A binder for this site on a eukaryotic dynein light chain must satisfy several kinds of chemistry at once. A strand offers backbone groups for hydrogen bonding, but its side chains mix hydrophobic with charged, and it lies near a partly polar helix and a set of aromatic rings. The problem is to cover the oily surface without stripping polar groups of water and leaving them unpaired.

Target sequence: MSKPVEHKVVIKSVDMADEMQTDCIDVITSAVEKFSVEKDMAASIKREFDKKYQPTWHCIVGKRFGSYVTHETRHFIYMYIDEYAVLLFKSG

Starting antibody Fv: VH: EVQLVESGGGLVQPGGSLRLSCAASGYTFSSNNLNWVRQAPGKGLEWVGWIVPSIGLATYAADFKRRFTFSLDTSKSTAYLQMNSLRAEDTAVYYCAKALFNIEYGGSYFDVWGQGTLVTVSS VL: DIQMTQSPSSLSASVGDRVTITCSASQDIDSNLNWYQQKPGKAPKVLIYFADNLESGVPSRFSGSGSGTDFTLTISSLQPEDFATYYCQQDFGPSITFGQGTKVEIK

Computed backbone of the complex, before any changes:
């Protein structure tokens, strides 16, 4: 094994408990490493969060997108990892 | 009343170090990214970076990430900018600014600024 | 990085004049463009956020327009207190950039 891949993580906005924020970064990083298609990344991230933090989570991954959503308090993150924007929130 | 107050500016020689403070009040410190913006005399505004107060994750503009470090003391609602290996071109007024995020736009604007603190780097 | 170019760098105008300042982005930034006013010796303050939203307490003679790459700040009737430098600023993506500023001088 040479060296691990470094990712540039930038959090634009977050409203989450500190432990959950750390889990977001870990889960989102893993998804970007495992998949090459944004919808597969989003599906993976959503499923992991539904499993650990109960339904219903929603996730959007893209290089550029508009959004208009309503989320539960303490269950929202908008971040970048490398070239991808990731919106993850709970609603429902 | 939301307020940001910078302090710690002063005169320092090239190669020196200085730590600036930004004391925040009137809002929940952990709820908004805190930005540093500088302005050299007679020049425009230059974004230095921001810090996410809840977990201490910093994002730096490319030119600053090797010499400048952001940190926090959440018990005092205070952000810090540690500047090392200072150069004459680092002479500027340093502002801190609160970002107000809007989910509809996926972006922020700076709704509250401090008064700034002057850093002068000269022999 | 997204580069922001303001025009003009400076201008002089009379009280009552209509003043326009432009800001061009090096790539499409949707409507993620903010305008700030800075008076000498003071911190900047936001005037317009996300292209065309007027900040509370800002006089209605200020307005913003544009989307994509080209944006305009308009002062419909310049007042003596509008002597200042104006900055555009993008917040599209993971970093922030300012335009170089436009200095407005009152004759």

Nothing here has been assayed, and all structures and effects on binding are model predictions. Numbering runs sequentially along each chain, with binder residues marked VH or VL. Each mutant is compared with the baseline, the best design so far.

At the outset, VH CDR-H1 and CDR-H2 meet the target strand around Ile11, with CDR-H2 also reaching the helix at Gln21. VH CDR-H3 lies against target Tyr68, Phe76 and Tyr78, while VL CDR-L3 meets target Lys12, Arg64 and Tyr80.

## VH Ile55 to Leu

The binder is altered by swapping VH Ile55 to Leu, and its predicted grip stays about as it was. Both side chains rest against target Gln21 from CDR-H2. They are equal in size and similarly hydrophobic, so this contact seems indifferent to where the branch falls. The baseline keeps Ile.

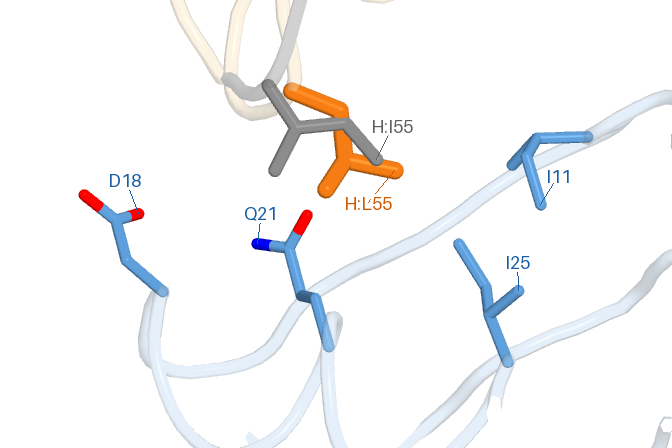
VH Ile55 to Leu near target Ile11, Asp18, Gln21 and Ile25, with the old side chain gray, the new one orange and target residues blue. Each close-up shows one of several predicted models, with close polar atoms joined by dashes; the text goes by what most predictions agree on, which may be fewer bonds.

## VH Val52 to Phe, VL Asp30 to Val

According to the prediction, the mutant carrying VH Val52 to Phe and VL Asp30 to Val binds better than the baseline. In CDR-H2, the ring keeps valine's contact with target Ile11 and extends to Val14. VL position 30, in CDR-L1, makes no lasting contact in either form.

The pose also shifts. VH Ser54 gains a hydrogen bond to target Asp18 and VH Thr59 one to the Val9 backbone, while VH Asn33 loses its bond to the Lys12 backbone. Neither swap can be credited alone, and both are carried forward.

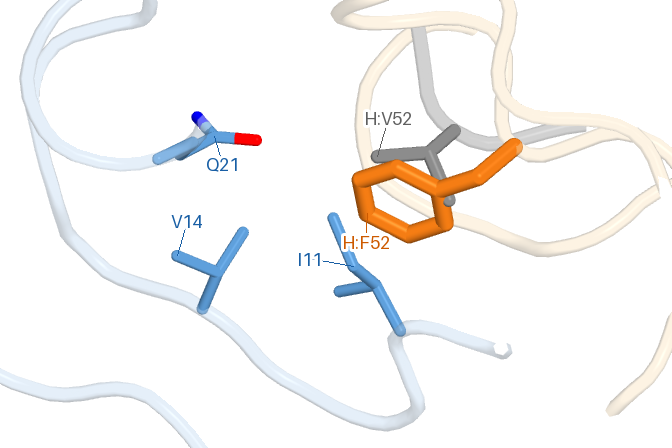
VH Val52 to Phe, with target Ile11, Val14 and Gln21.

## VH Phe52 to Ile

Engineered into the baseline, VH Phe52 to Ile greatly loosens predicted binding. Phe covered target Ile11 and Val14, but the mutant has no reliable placement from which to read contacts. Lost bulk is an incomplete explanation, since the smaller Val gave a defined complex in the starting design. Phe stays.

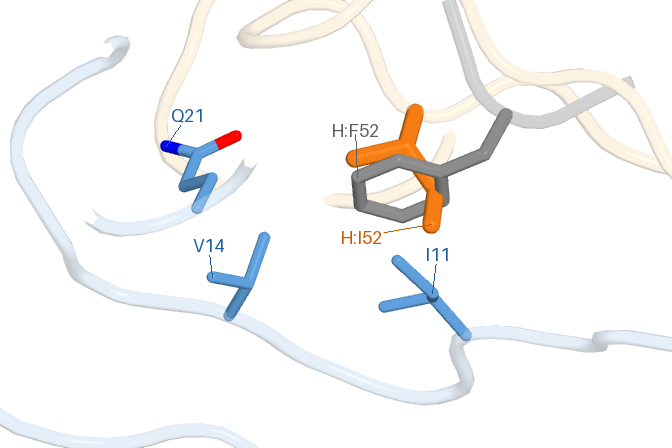
VH Phe52 to Ile, with target Ile11, Val14 and Gln21.

## VH Glu104 to Gln, VH Gly106 to Leu

The mutant with VH Glu104 to Gln and VH Gly106 to Leu, both in CDR-H3, shows essentially unchanged predicted binding. Glu only grazed the target loop from Gly66 to Tyr68, whereas neutral Gln settles against Tyr68. Leu trades glycine's backbone hydrogen bond to target Tyr80 for packing against Phe65 and Tyr78. VL Asp28 gains a salt bridge to target Arg64, but the CDR-H2 hydrogen bonds to Asp18 and Val9 disappear. Gains and losses may cancel, and neither swap is kept.

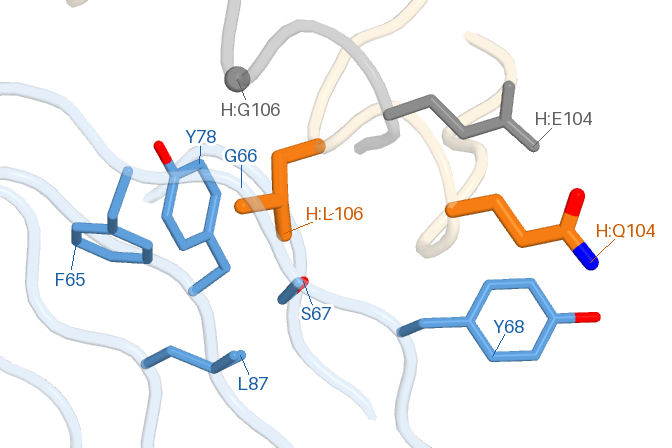
VH Glu104 to Gln and VH Gly106 to Leu, with target Phe65, Ser67, Tyr68 and Tyr78.

## VH Gly107 to Glu, VH Ser108 to Thr

With VH Gly107 to Glu and VH Ser108 to Thr, the binder is expected to bind less tightly. Gly lay just within reach of target Tyr80, and Glu finds no stable partner. Ser hydrogen-bonded to target Lys12, which Thr merely brushes. The backbone bonds from VH Ile103 to target Ser67 and from VH Gly106 to Tyr80 also go. The added bulk may disturb CDR-H3, though either swap could be responsible. The baseline stands.

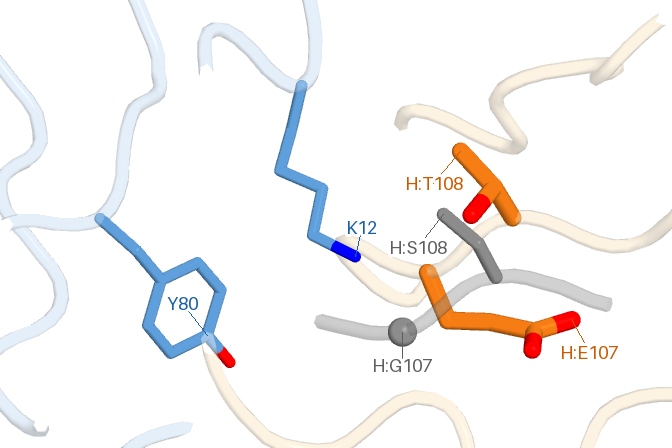
VH Gly107 to Glu and VH Ser108 to Thr, with target Lys12 and Tyr80.

## VH Ile55 to Phe

VH Ile55 to Phe: predicted binding deteriorates versus the baseline. In this pose Ile touches target Ile11, Asp18 and Gln21, and the ring exchanges Asp18 for Ile25. That looks like a good hydrophobic match, but VH Ser54 loses its bond to target Asp18, and VH Leu57 and Thr59 lose their hold on Val9. The ring probably displaces its neighbors, at a cost that new CDR-H3 contacts do not repay. Ile stays.

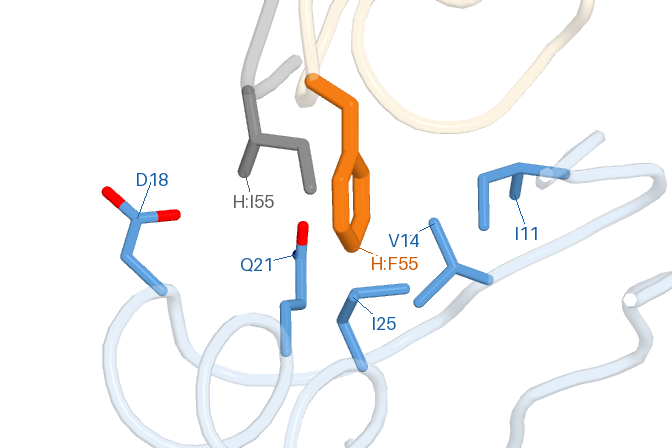
VH Ile55 to Phe, with target Ile11, Asp18, Gln21 and Ile25.

## VH Thr59 to Gln

The binder is altered by swapping VH Thr59 to Gln, and its modelled grip is greatly loosened. Thr, in CDR-H2, lay against target Lys8 and hydrogen-bonded to the Val9 backbone. The mutant yields no dependable pose. Gln can also form hydrogen bonds, but its polar group sits farther out and may overshoot a strand this close. Thr is retained.

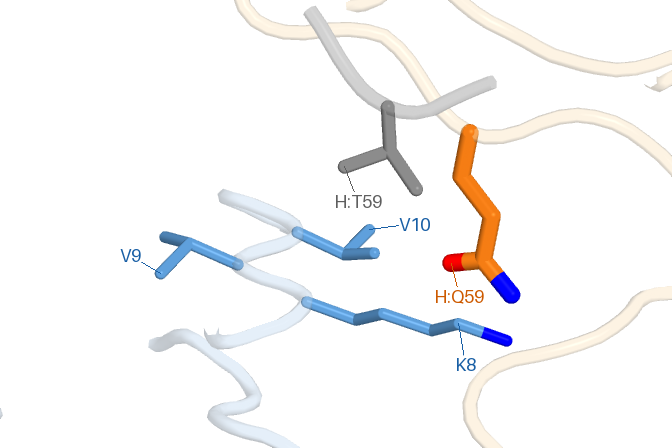
VH Thr59 to Gln, with target Lys8, Val9 and Val10.

## VH Ser54 to Tyr, VH Leu57 to Trp

The prediction has the mutant with VH Ser54 to Tyr and VH Leu57 to Trp binding far worse than the baseline. Ser hydrogen-bonded to target Asp18 and Gln21 on the helix, and Leu nestled against Val9, Ile11 and Ile25. No trustworthy complex emerges. Two large rings may simply not fit where CDR-H2 meets strand and helix, but their effects cannot be separated. Both are dropped.

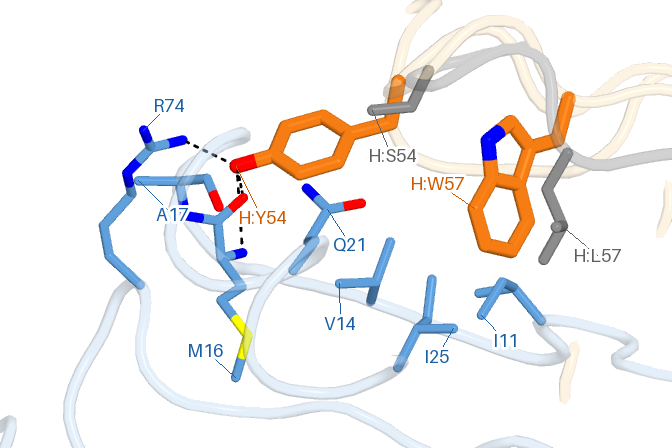
VH Ser54 to Tyr and VH Leu57 to Trp, with target Ile11, Val14, Gln21 and Ile25.

## VH Phe101 to Gln, VL Ser95 to Gly

Introduced together, VH Phe101 to Gln and VL Ser95 to Gly sharply weaken predicted binding. The CDR-H3 ring packed against target Lys12, Ser13 and Tyr78. Gln keeps only Ser13 and adds a hydrogen bond to the Val14 backbone. In CDR-L3, Gly loses serine's bond to target Lys8 and only skims Lys12. The pose moves, and VH Ile55 leaves the helix. A new polar bond may be poor payment for aromatic packing, although the VL swap could share the blame. The baseline is unchanged.

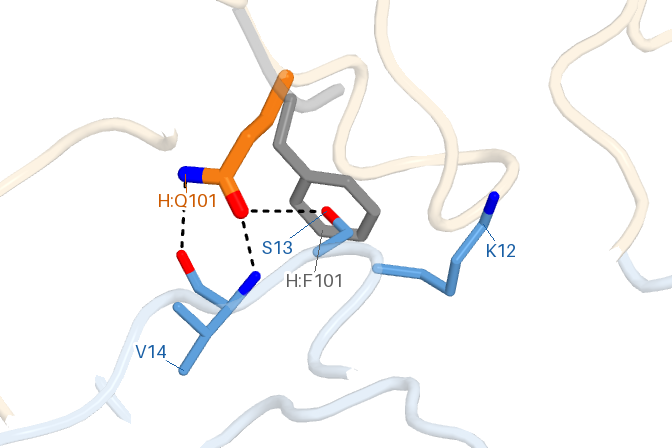
VH Phe101 to Gln, with the old binder laid onto the new pose beside target Lys12, Ser13 and Val14.

## VL Asp91 to Ser

The VL Asp91 to Ser mutant shows far poorer predicted binding. Asp, in CDR-L3, formed a salt bridge with target Lys12, and without it the model finds no convincing pose. Ser is shorter and neutral, so it probably leaves the lysine's charge uncompensated within the interface. Asp stays.

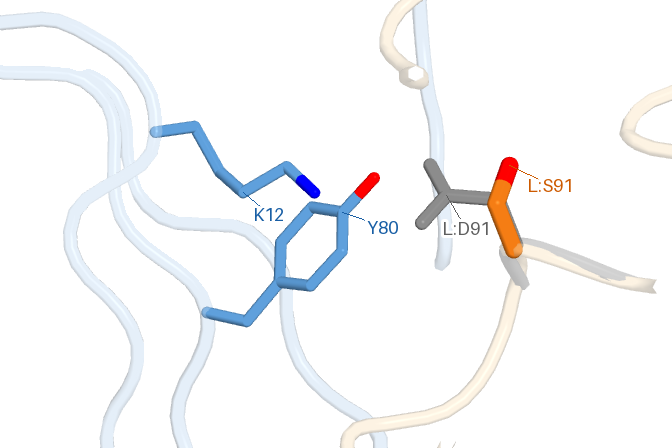
VL Asp91 to Ser, with the mutant laid onto the earlier pose beside target Lys12 and Tyr80.

## VH Ile55 to Leu, VH Gly106 to Leu

With VH Ile55 to Leu and VH Gly106 to Leu, the binder is expected to bind more tightly. VH Leu55 keeps only target Gln21 from isoleucine's contacts. VH Leu106 again gives up the bond to target Tyr80 and packs against Phe65 and Tyr78. VL Asp28 pairs with target Arg64 and VL Gly93 bonds to Lys12, while VH Leu57 and Thr59 release Val9.

Each swap appeared earlier in a mutant that made no predicted difference, so context evidently matters. Filling space beside the aromatic rings plausibly helps, but neither swap is isolated here. Both enter the baseline.

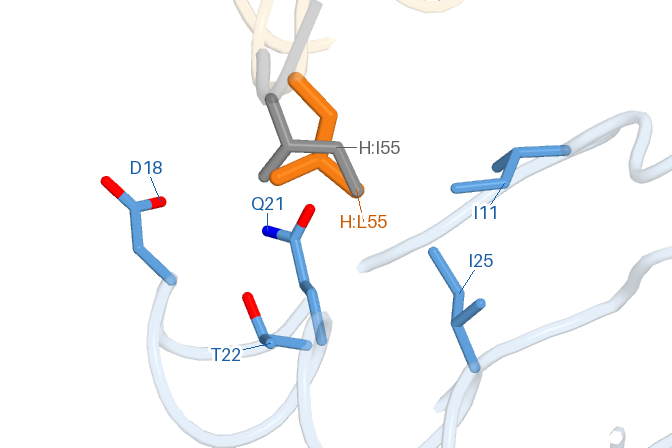
VH Ile55 to Leu, with target Ile11, Asp18, Gln21 and Ile25.

## VH Phe52 to Val

VH Phe52 to Val: predicted binding improves over the baseline. Restoring the original residue keeps target Ile11 and gives up Val14. VH Trp50 regains a hydrogen bond to the Ile11 backbone and VH Ile103 returns to target Val69, although VH Ser54 loses Asp18. The smaller side chain may let CDR-H2 sit closer to the strand in this background. The contacts do not explain why the similar Ile fared so badly earlier. Val is carried forward.

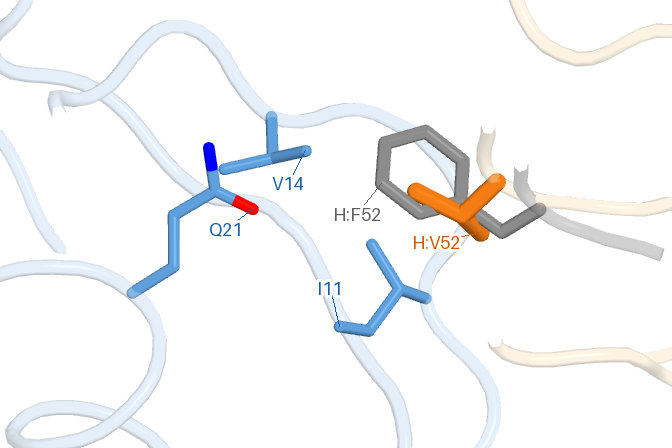
VH Phe52 to Val, with target Ile11, Val14 and Gln21.

## VH Trp50 to Gln, VH Leu106 to Met

The binder is altered by swapping VH Trp50 to Gln and VH Leu106 to Met, and its predicted grip tightens. In CDR-H2, Gln preserves the hydrogen bond to the target Ile11 backbone while shedding the ring's packing on Val10 and Lys12. An amide thus seems able to serve as the partner here. Flexible, unbranched Met keeps target Tyr78, leaves Phe65 and reaches Phe76 and Leu87, a suitably hydrophobic setting. Either swap could supply the gain, and both are kept.

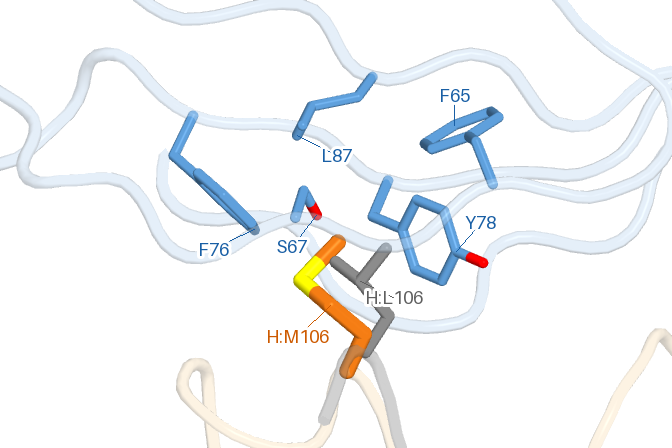
VH Leu106 to Met, with target Phe65, Phe76, Tyr78 and Leu87.

## VL Phe92 to Gln

According to the prediction, the VL Phe92 to Gln mutant binds much like the baseline. The CDR-L3 ring lay against target Arg64, whereas Gln makes only glancing contact with Tyr80. Aromatic rings often pair well with arginine, but this pairing appears to contribute little. The baseline keeps Phe.

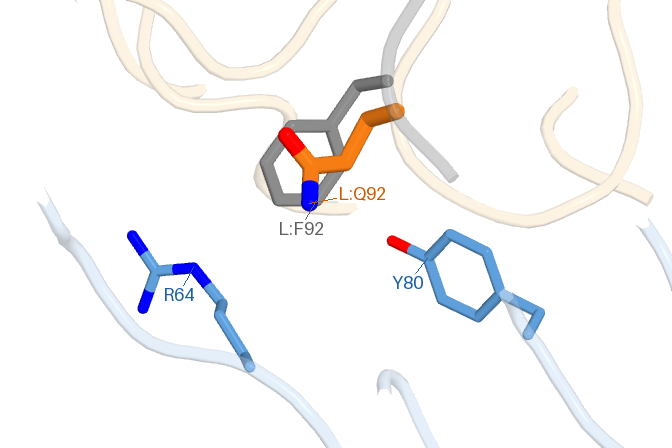
VL Phe92 to Gln, with target Arg64 and Tyr80.

## VH Leu55 to Asn, VH Met106 to Leu

Built into the baseline, VH Leu55 to Asn and VH Met106 to Leu roughly preserve predicted binding. Asn still rests on target Gln21 and adds a hydrogen bond to it. Leu returns to target Phe65 and Tyr78, leaving Phe76 and Leu87. Both swaps may be neutral, or one may offset the other. Neither is adopted.

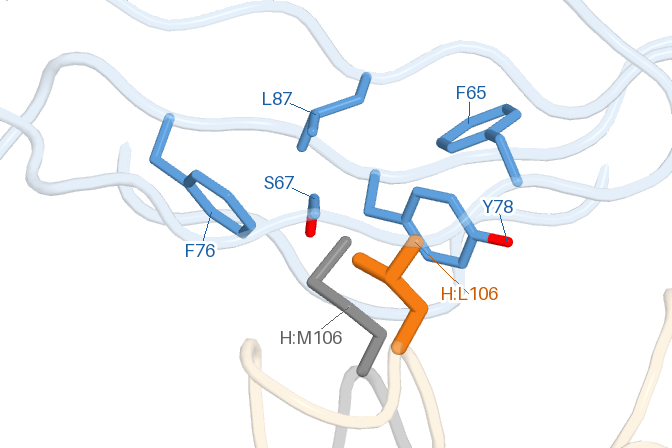
VH Met106 to Leu, with target Phe65, Phe76, Tyr78 and Leu87.

## What the target wants

The best design overall carries VH Trp50 to Gln, VH Ile55 to Leu, VH Gly106 to Met and VL Asp30 to Val. It has a confidently modelled interface and is predicted to bind far better than the start.

Final sequence: VH: EVQLVESGGGLVQPGGSLRLSCAASGYTFSSNNLNWVRQAPGKGLEWVGQIVPSLGLATYAADFKRRFTFSLDTSKSTAYLQMNSLRAEDTAVYYCAKALFNIEYMGSYFDVWGQGTLVTVSS VL: DIQMTQSPSSLSASVGDRVTITCSASQDIVSNLNWYQQKPGKAPKVLIYFADNLESGVPSRFSGSGSGTDFTLTISSLQPEDFATYYCQQDFGPSITFGQGTKVEIK

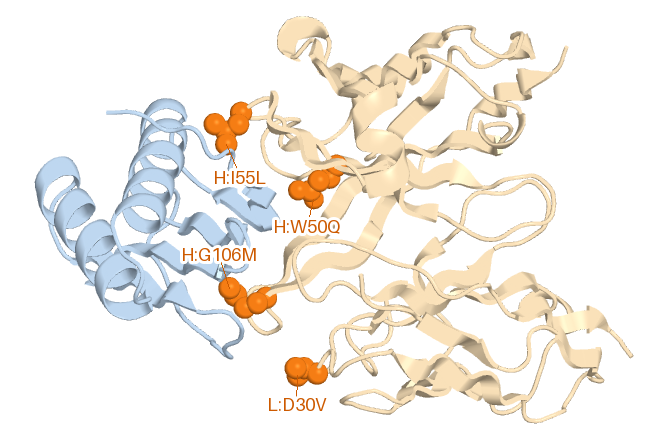
The final complex, with the target pale blue, the binder pale orange and side chains that differ from the start as orange spheres.

Along the target strand, the predictions favor an acidic partner for Lys12 at VL Asp91, backbone hydrogen bonding from VH Asn33 and Gln50, and a short Thr at VH 59. Target Ile11 is covered by VH Val52 and Leu57. Toward the helix, they favor a small polar VH Ser54 and a medium-sized residue at VH 55, which need not be hydrophobic.

Around target Phe76 and Tyr78, the favored design supplies hydrophobic side chains at VH Phe101, Ile103 and Met106, though none was varied alone. VL 92 appears tolerant, and the role of VL Val30 remains unexplained.

The predictions argue against removing the charge at VL 91, lengthening VH 59 to Gln, or placing Ile at VH 52 or Phe at VH 55. They also disfavor paired rings at VH 54 and 57, Glu and Thr together at VH 107 and 108, and Gln at VH 101 combined with Gly at VL 95.